A binder for this site has to cover greasy surface while satisfying the polar groups around it. The target, a serine/threonine protein kinase from Cystobacterineae (possibly just one domain of it), presents tryptophan, tyrosine and leucine side chains alongside glutamates, arginines and exposed backbone. Burying the first group is generally favorable, whereas taking water away from the second costs energy unless the binder supplies new partners.

Here the binder is a nanobody. All structures and binding outcomes below are predictions, with no affinity measurements behind them.

Target sequence: MFVGESAWVVLDANQTSTSPVTLYEGNIESILEEDLGLLEAPARLYGRVWTSGPQAIIRYYSAQPMNGGDQVPICAVARLGLGQLRKRPESKPGTAIVDSPHAGVYIVNEFR

Starting nanobody: EVQLVESGGGLVQAGGSLRLSCVASGIGASLNSMAWYRQPPGNERDWVATISSRSTYYADSVKGRFTVSRDNAKNTLYLQMNSLEPEDTATYYCWDLKNDIWGQGTLVTVSS

Residues are numbered sequentially along each chain, not by an antibody scheme, and belong to the nanobody unless marked as the target's. Each mutant is built on and compared with the baseline, the best design so far.

## Mutant 1: S33→H and S52→T

Pairing S33→H in CDR1 with S52→T in CDR2 comes out about level in the prediction, so the baseline stays. Histidine preserves serine's hydrogen bond to target E34, and threonine settles against target W8, which S52 only grazed. Meanwhile, A35 loses contact with that tryptophan and K98 loses its salt bridge to target E34, so gains and losses may cancel.

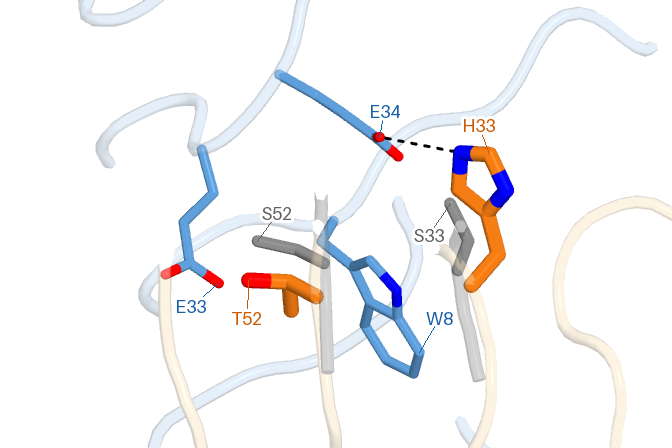
S52→T and S33→H near target W8, E33 and E34, with old side chains in gray, new ones in orange and target residues in blue. Only one of the repeated predictions is pictured each time, with dashes for its possible hydrogen bonds; a bond that most other predictions lack is treated as absent in the text.

## Mutant 2: N99→Q

N99→Q in CDR3 leaves the prediction essentially unchanged and is not kept. Neither amide makes lasting contact with the target, so the extra methylene has little to act on.

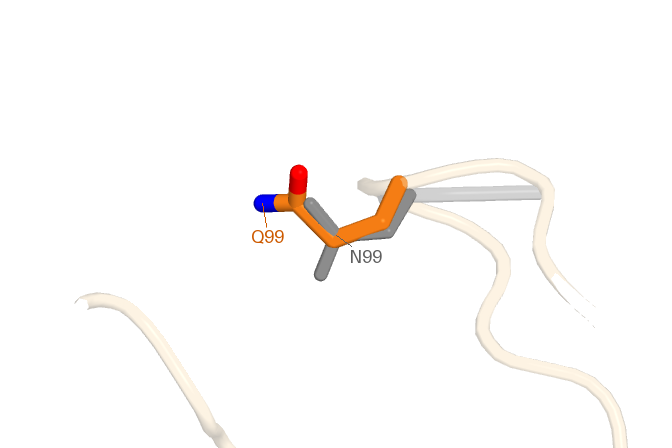
N99→Q, with no target residue near enough to draw.

## Mutant 3: S55→W and L97→I

With S55→W in CDR2 and L97→I in CDR3, the design comes out far behind in the prediction. In the baseline, S55 only brushes target E33, while L97 lies against target A7, W8, G104 and Y106. The mutant cannot be placed reliably on the target. Either tryptophan's bulk or isoleucine's branch near the backbone could be responsible.

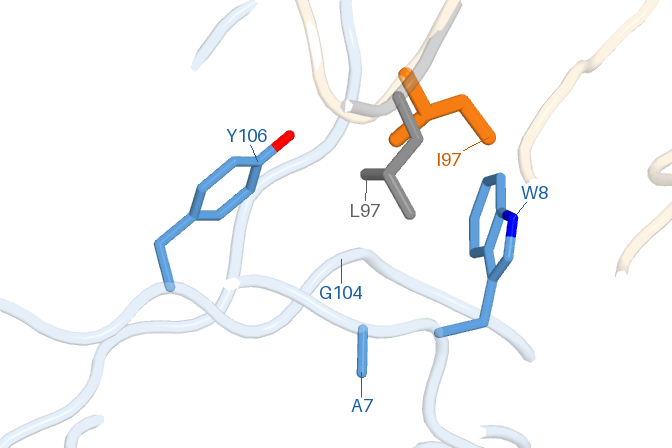
L97→I laid onto the earlier design's pose, with target A7, W8, G104 and Y106.

## Mutant 4: L31→V and Y57→E

L31→V in CDR1 and Y57→E in CDR2 come out ahead in the prediction, and both enter the baseline. Position 31 has no stable target contact before or after. At 57, glutamate gives up tyrosine's hydrogen bond to target E33 and rests against target P101 and H102.

Nearby, S55 now hydrogen-bonds to target E33, R54 packs against it, and S53 gains a backbone hydrogen bond to target E34. A better-seated CDR2 may explain the gain, though neither substitution can take the credit alone.

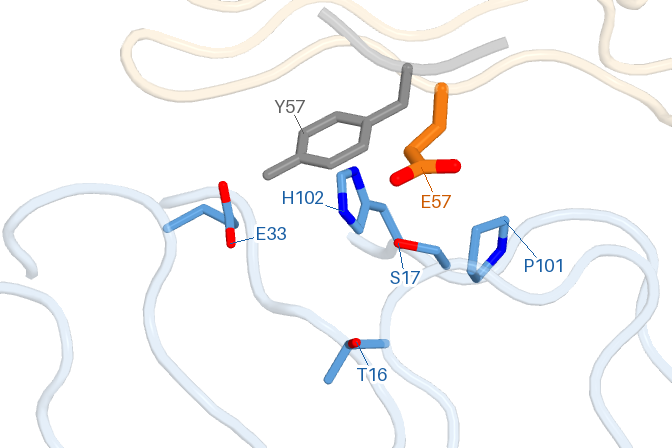
Y57→E with target T16, S17, E33, P101 and H102.

## Mutant 5: A35→R and E57→S

Combining A35→R in CDR1 with E57→S puts the design far behind in the prediction. Arginine keeps alanine's contact with target W8, reaches target L80 and hydrogen-bonds to target S100, while serine nearly lets go of target H102. Burying a large, charged side chain may cost more than its contacts repay, but the lost packing at 57 could also matter.

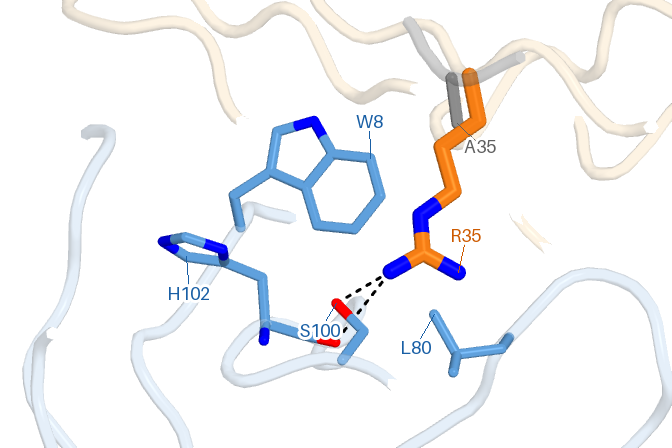
A35→R with target W8, L80, S100 and H102.

## Mutant 6: W95→Y

The single CDR3 substitution W95→Y comes out far ahead in the prediction and is carried forward. Tyrosine covers target W8, L80 and G81 as tryptophan did, and adds hydrogen bonds to target Y106 and the backbone of target G81. Framework Y37 also joins in, touching target L80 and hydrogen-bonding to target S100.

A smaller ring tipped with a hydroxyl seems to suit this partly greasy, partly polar patch. The benefit apparently outweighs the loss of the bonds from R45 and D46 to target R86.

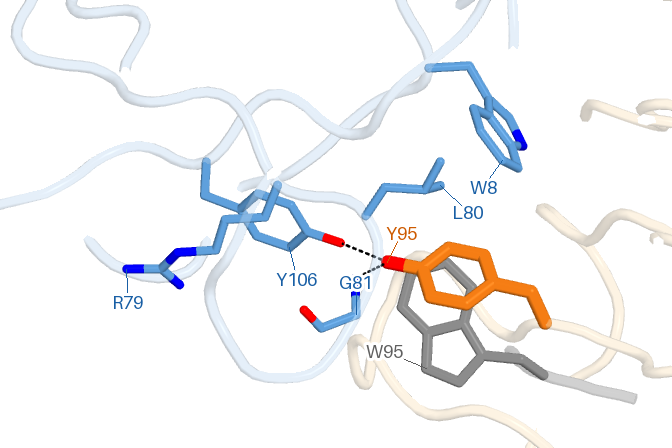
W95→Y with target W8, R79, L80, G81 and Y106.

## Mutant 7: V31→L and Y95→W

Restoring two starting residues through V31→L and Y95→W lands far behind in the prediction. Position 31 still has no steady partner. Tryptophan forfeits the hydrogen bonds to target G81 and Y106, and Y37 disengages, although D46 regains its salt bridge to target R86. This largely mirrors the previous mutant and points to position 95.

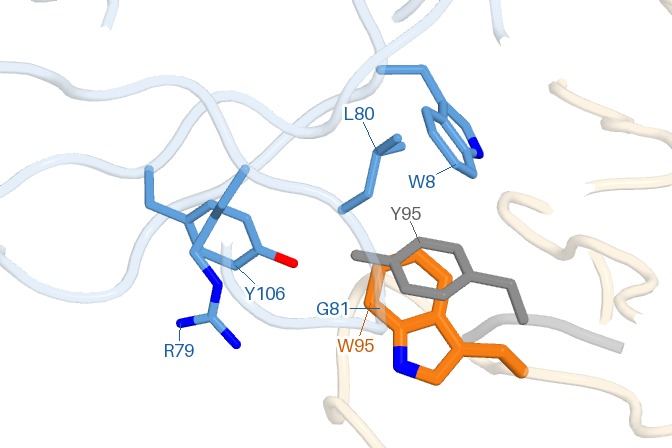
Y95→W with target W8, R79, L80, G81 and Y106.

## Mutant 8: M34→F

M34→F in CDR1 comes out behind in the prediction. Both side chains merely skim target W8, and I51 even gains a backbone hydrogen bond to it, so the contacts do not explain the result. The rigid ring may fit less well within the nanobody itself.

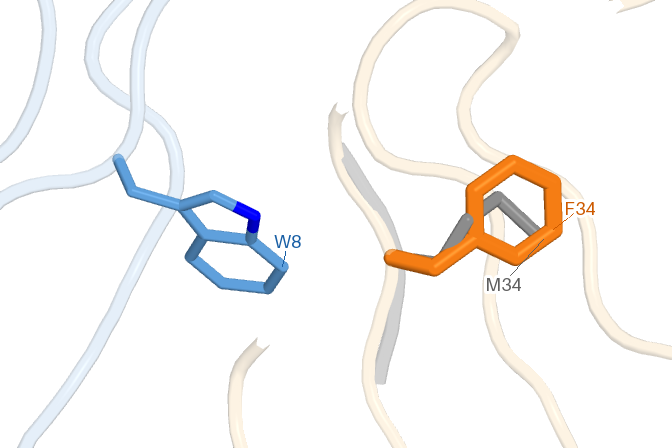
M34→F beside target W8.

## Mutant 9: S33→T and Y95→R

The prediction puts S33→T with Y95→R far behind the baseline. No dependable binding arrangement emerges, so the new contacts are unknown. Threonine retains the hydroxyl that S33 offers to target E34, whereas arginine replaces an aromatic ring with a positive charge beside target W8 and L80. That makes arginine the likelier cause, though the pair does not isolate it.

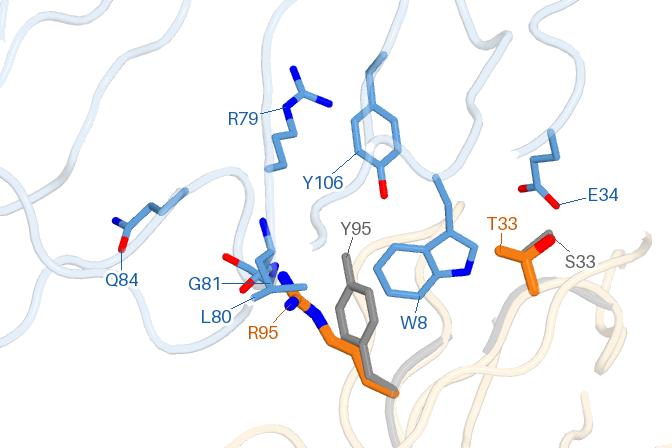
Y95→R and S33→T laid onto the earlier design's pose, with target W8, E34, R79, L80, G81, Q84 and Y106.

## Mutant 10: R54→Y and K98→R

R54→Y in CDR2 and K98→R in CDR3 finish roughly even with the baseline in the prediction, and neither is kept. Tyrosine trades a salt bridge to target D35 for a hydrogen bond and lies against target E33, E34 and A41. At 98, arginine loses lysine's hydrogen bond to the backbone of target S6. Added packing may offset the weaker polar contacts.

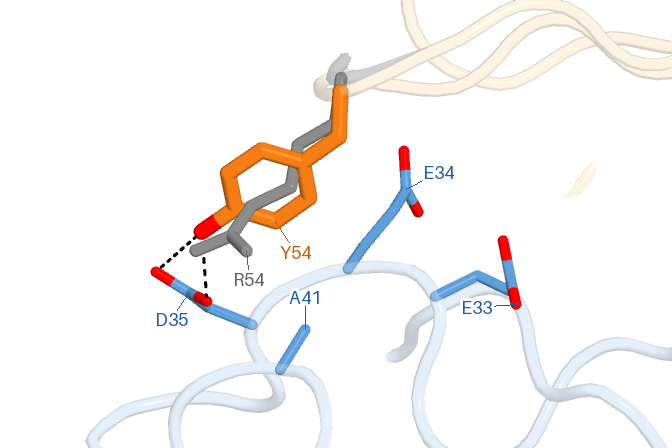
R54→Y with target E33, E34, D35 and A41.

## Mutant 11: Y95→K and D100→R

Two CDR3 substitutions, Y95→K and D100→R, come out far behind in the prediction. In the baseline, D100 hydrogen-bonds to the backbone of target G81, L82 and G83, beside the patch that Y95 covers. The mutant's placement is too uncertain to read. Plausibly it suffers from exchanging a ring and a hydrogen-bond acceptor for positive charges near target R79.

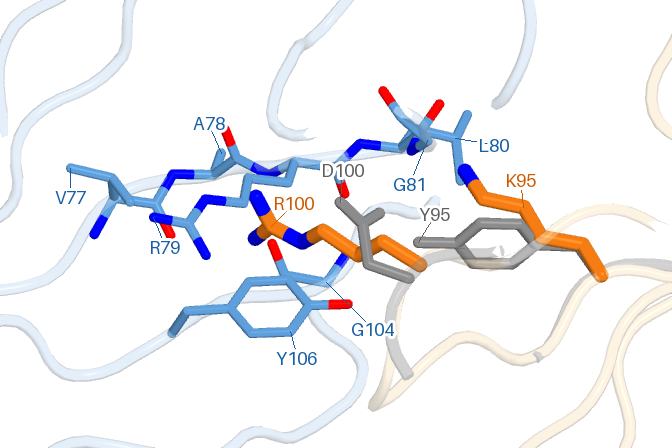
D100→R and Y95→K laid onto the earlier design's pose, with target V77, A78, R79, L80, G81, G104 and Y106.

## Mutant 12: S55→G and E57→Y

With S55→G and E57→Y in CDR2, the design comes out ahead in the prediction and becomes the baseline. E57 hydrogen-bonded to target H102 but sat close to the like charge of target E33. Tyrosine removes that repulsion, hydrogen-bonds to the glutamate and packs against both residues. S52 also gains a hydrogen bond to target E33, which position 55 still hardly reaches.

Removing Y57 was part of an improvement in mutant 4, so tyrosine cannot simply be declared superior. The accompanying substitutions may matter in both cases, with glycine perhaps easing the loop's turn here.

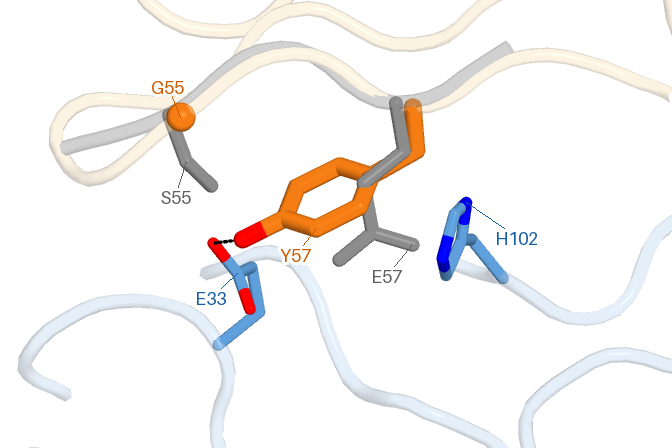
E57→Y and S55→G with target E33 and H102.

## Mutant 13: S33→A and S52→Y

S33→A together with S52→Y falls far behind in the prediction. In the baseline, S33 hydrogen-bonds to target E34 and S52 to target E33. Alanine deletes one hydroxyl and tyrosine moves the other much farther out. Either could disrupt the fit to this acidic pair, but the modelled complex is too unsettled to say which.

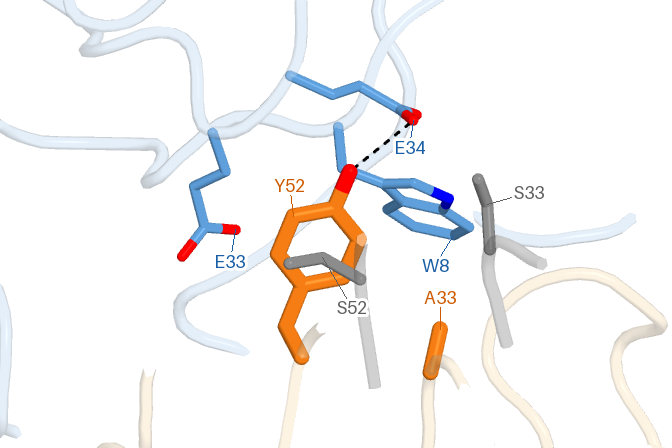
S52→Y and S33→A with target W8, E33 and E34.

## Mutant 14: Y95→W

On its own, Y95→W comes out far behind in the prediction. Packing against target W8, L80 and G81 survives, but the hydrogen bonds to target G81 and Y106 vanish, and Y37 releases target S100. With no second substitution involved, this confirms the predicted preference for tyrosine and suggests that aromatic bulk alone is not enough.

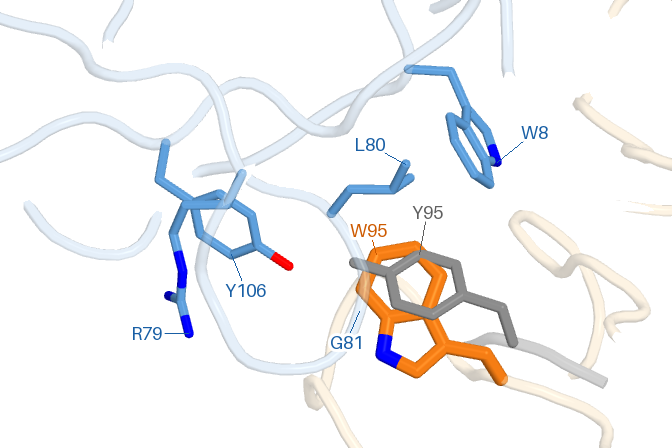
Y95→W among target W8, R79, L80, G81 and Y106.

## Mutant 15: S33→G and T50→F

Adding S33→G and the CDR2 substitution T50→F leaves the design far behind in the prediction. Glycine makes a backbone hydrogen bond to target W8 but drops the bond to target E34. Phenylalanine extends its packing to target E33 yet cannot reproduce threonine's hydrogen bond to target H102. Y37 also loses target S100. The extra hydrophobic surface seems a poor exchange for these polar contacts.

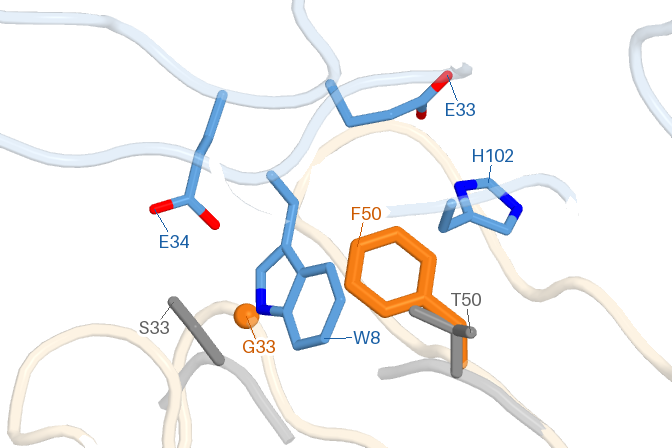
T50→F and S33→G with target W8, E33, E34 and H102.

## Mutant 16: S33→W and A35→I

In CDR1, S33→W and A35→I come out far behind in the prediction. Both enlarge small residues that already reach the target, S33 at target E34 and A35 at target W8. Crowding is a reasonable guess, although there is no trustworthy model of this complex to check it against.

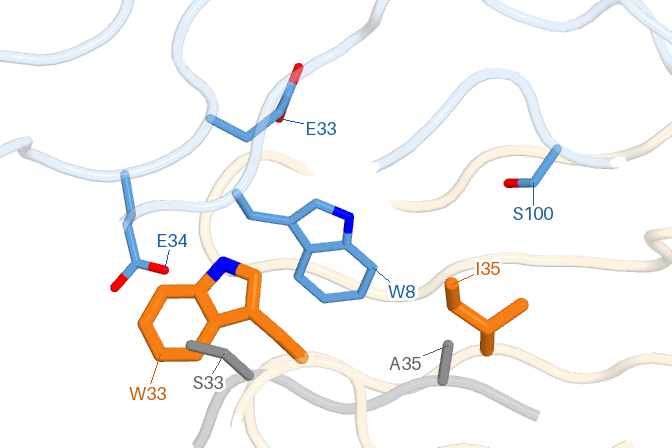
S33→W and A35→I with target W8, E33, E34 and S100.

## Mutant 17: N32→D and S52→T

The prediction places N32→D in CDR1, paired with S52→T, behind the baseline. Threonine keeps serine's contacts and adds target W8. Elsewhere, R54 gains a salt bridge to target E33 and D100 loses its packing against target R79. Position 32 only grazes target E34, but aspartate brings a negative charge toward it. Since S52→T was tolerated in mutant 1, albeit in another setting, repulsion is a plausible explanation.

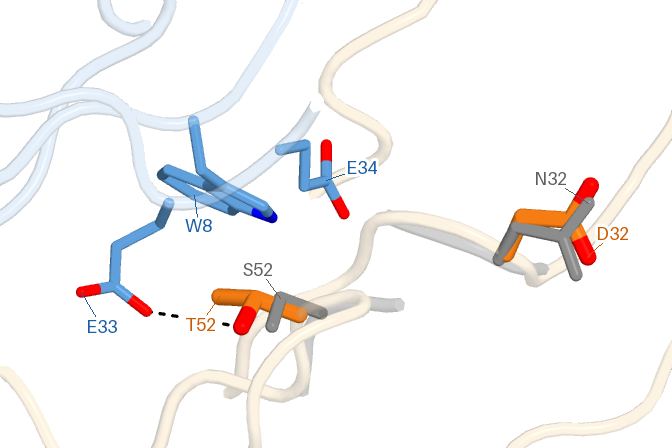
S52→T and N32→D with target W8, E33 and E34.

## Mutant 18: T50→Y and L97→W

T50→Y and L97→W come out far behind in the prediction. Tyrosine hydrogen-bonds to target W8 in place of target H102. Tryptophan loses leucine's contacts with target S6 and Y106, including the backbone hydrogen bond to the latter. A35 also leaves target W8 and Y37 leaves target L80, suggesting that the larger rings shift the whole interface.

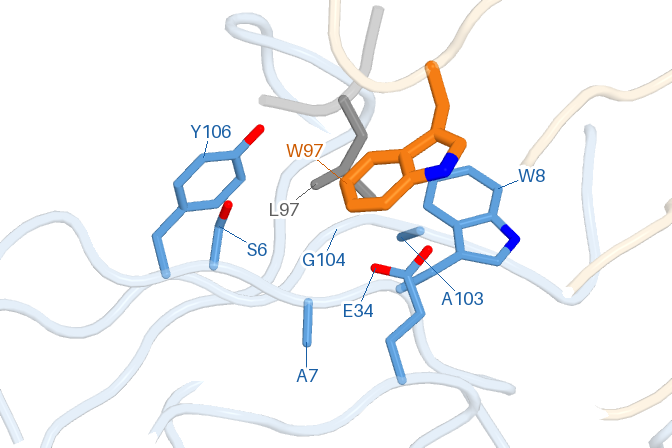
L97→W with target S6, A7, W8, E34, A103, G104 and Y106.

## What the predictions favor

The best design overall is mutant 12, which carries L31→V, S55→G and W95→Y, with position 57 back at its original tyrosine. It comes out far ahead of the starting nanobody in the prediction, and its interface is modelled with confidence.

Final nanobody: EVQLVESGGGLVQAGGSLRLSCVASGIGASVNSMAWYRQPPGNERDWVATISSRGTYYADSVKGRFTVSRDNAKNTLYLQMNSLEPEDTATYYCYDLKNDIWGQGTLVTVSS

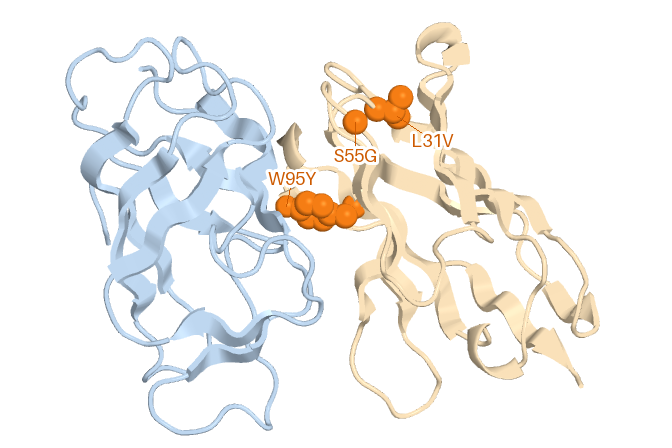
The whole final complex, with the target in pale blue, the nanobody in pale orange and side chains that differ from the start as orange spheres.

The clearest predicted preference is for tyrosine at 95, whose ring covers target W8 and L80 while it hydrogen-bonds to target G81 and Y106. Around it, the favored design has L97 against the target's strands, D100 bonding to the backbone of target G81 and G83, and framework Y37, W47 and W102 widening the contact. Framework R45 and D46 add salt bridges to target D99 and R88, respectively.

Near target W8, E33, E34 and H102, the predictions favor keeping side chains small: alanine at 35, and hydroxyl-bearing residues at 33, 50 and 52. This evidence comes from paired substitutions, and histidine at 33 is tolerated in one mutant that preserves its hydrogen bond. Tyrosine at 57 works alongside V31 and G55, though their separate contributions are unresolved. Positions 54, 98 and 99 accept the changes tried without gain.

The predictions argue against added bulk around target W8, positive charge at 95 and, more tentatively, negative charge at 32. They favor a binder that covers the hydrophobic patch closely and offers hydrogen-bond partners to the polar groups at its edge.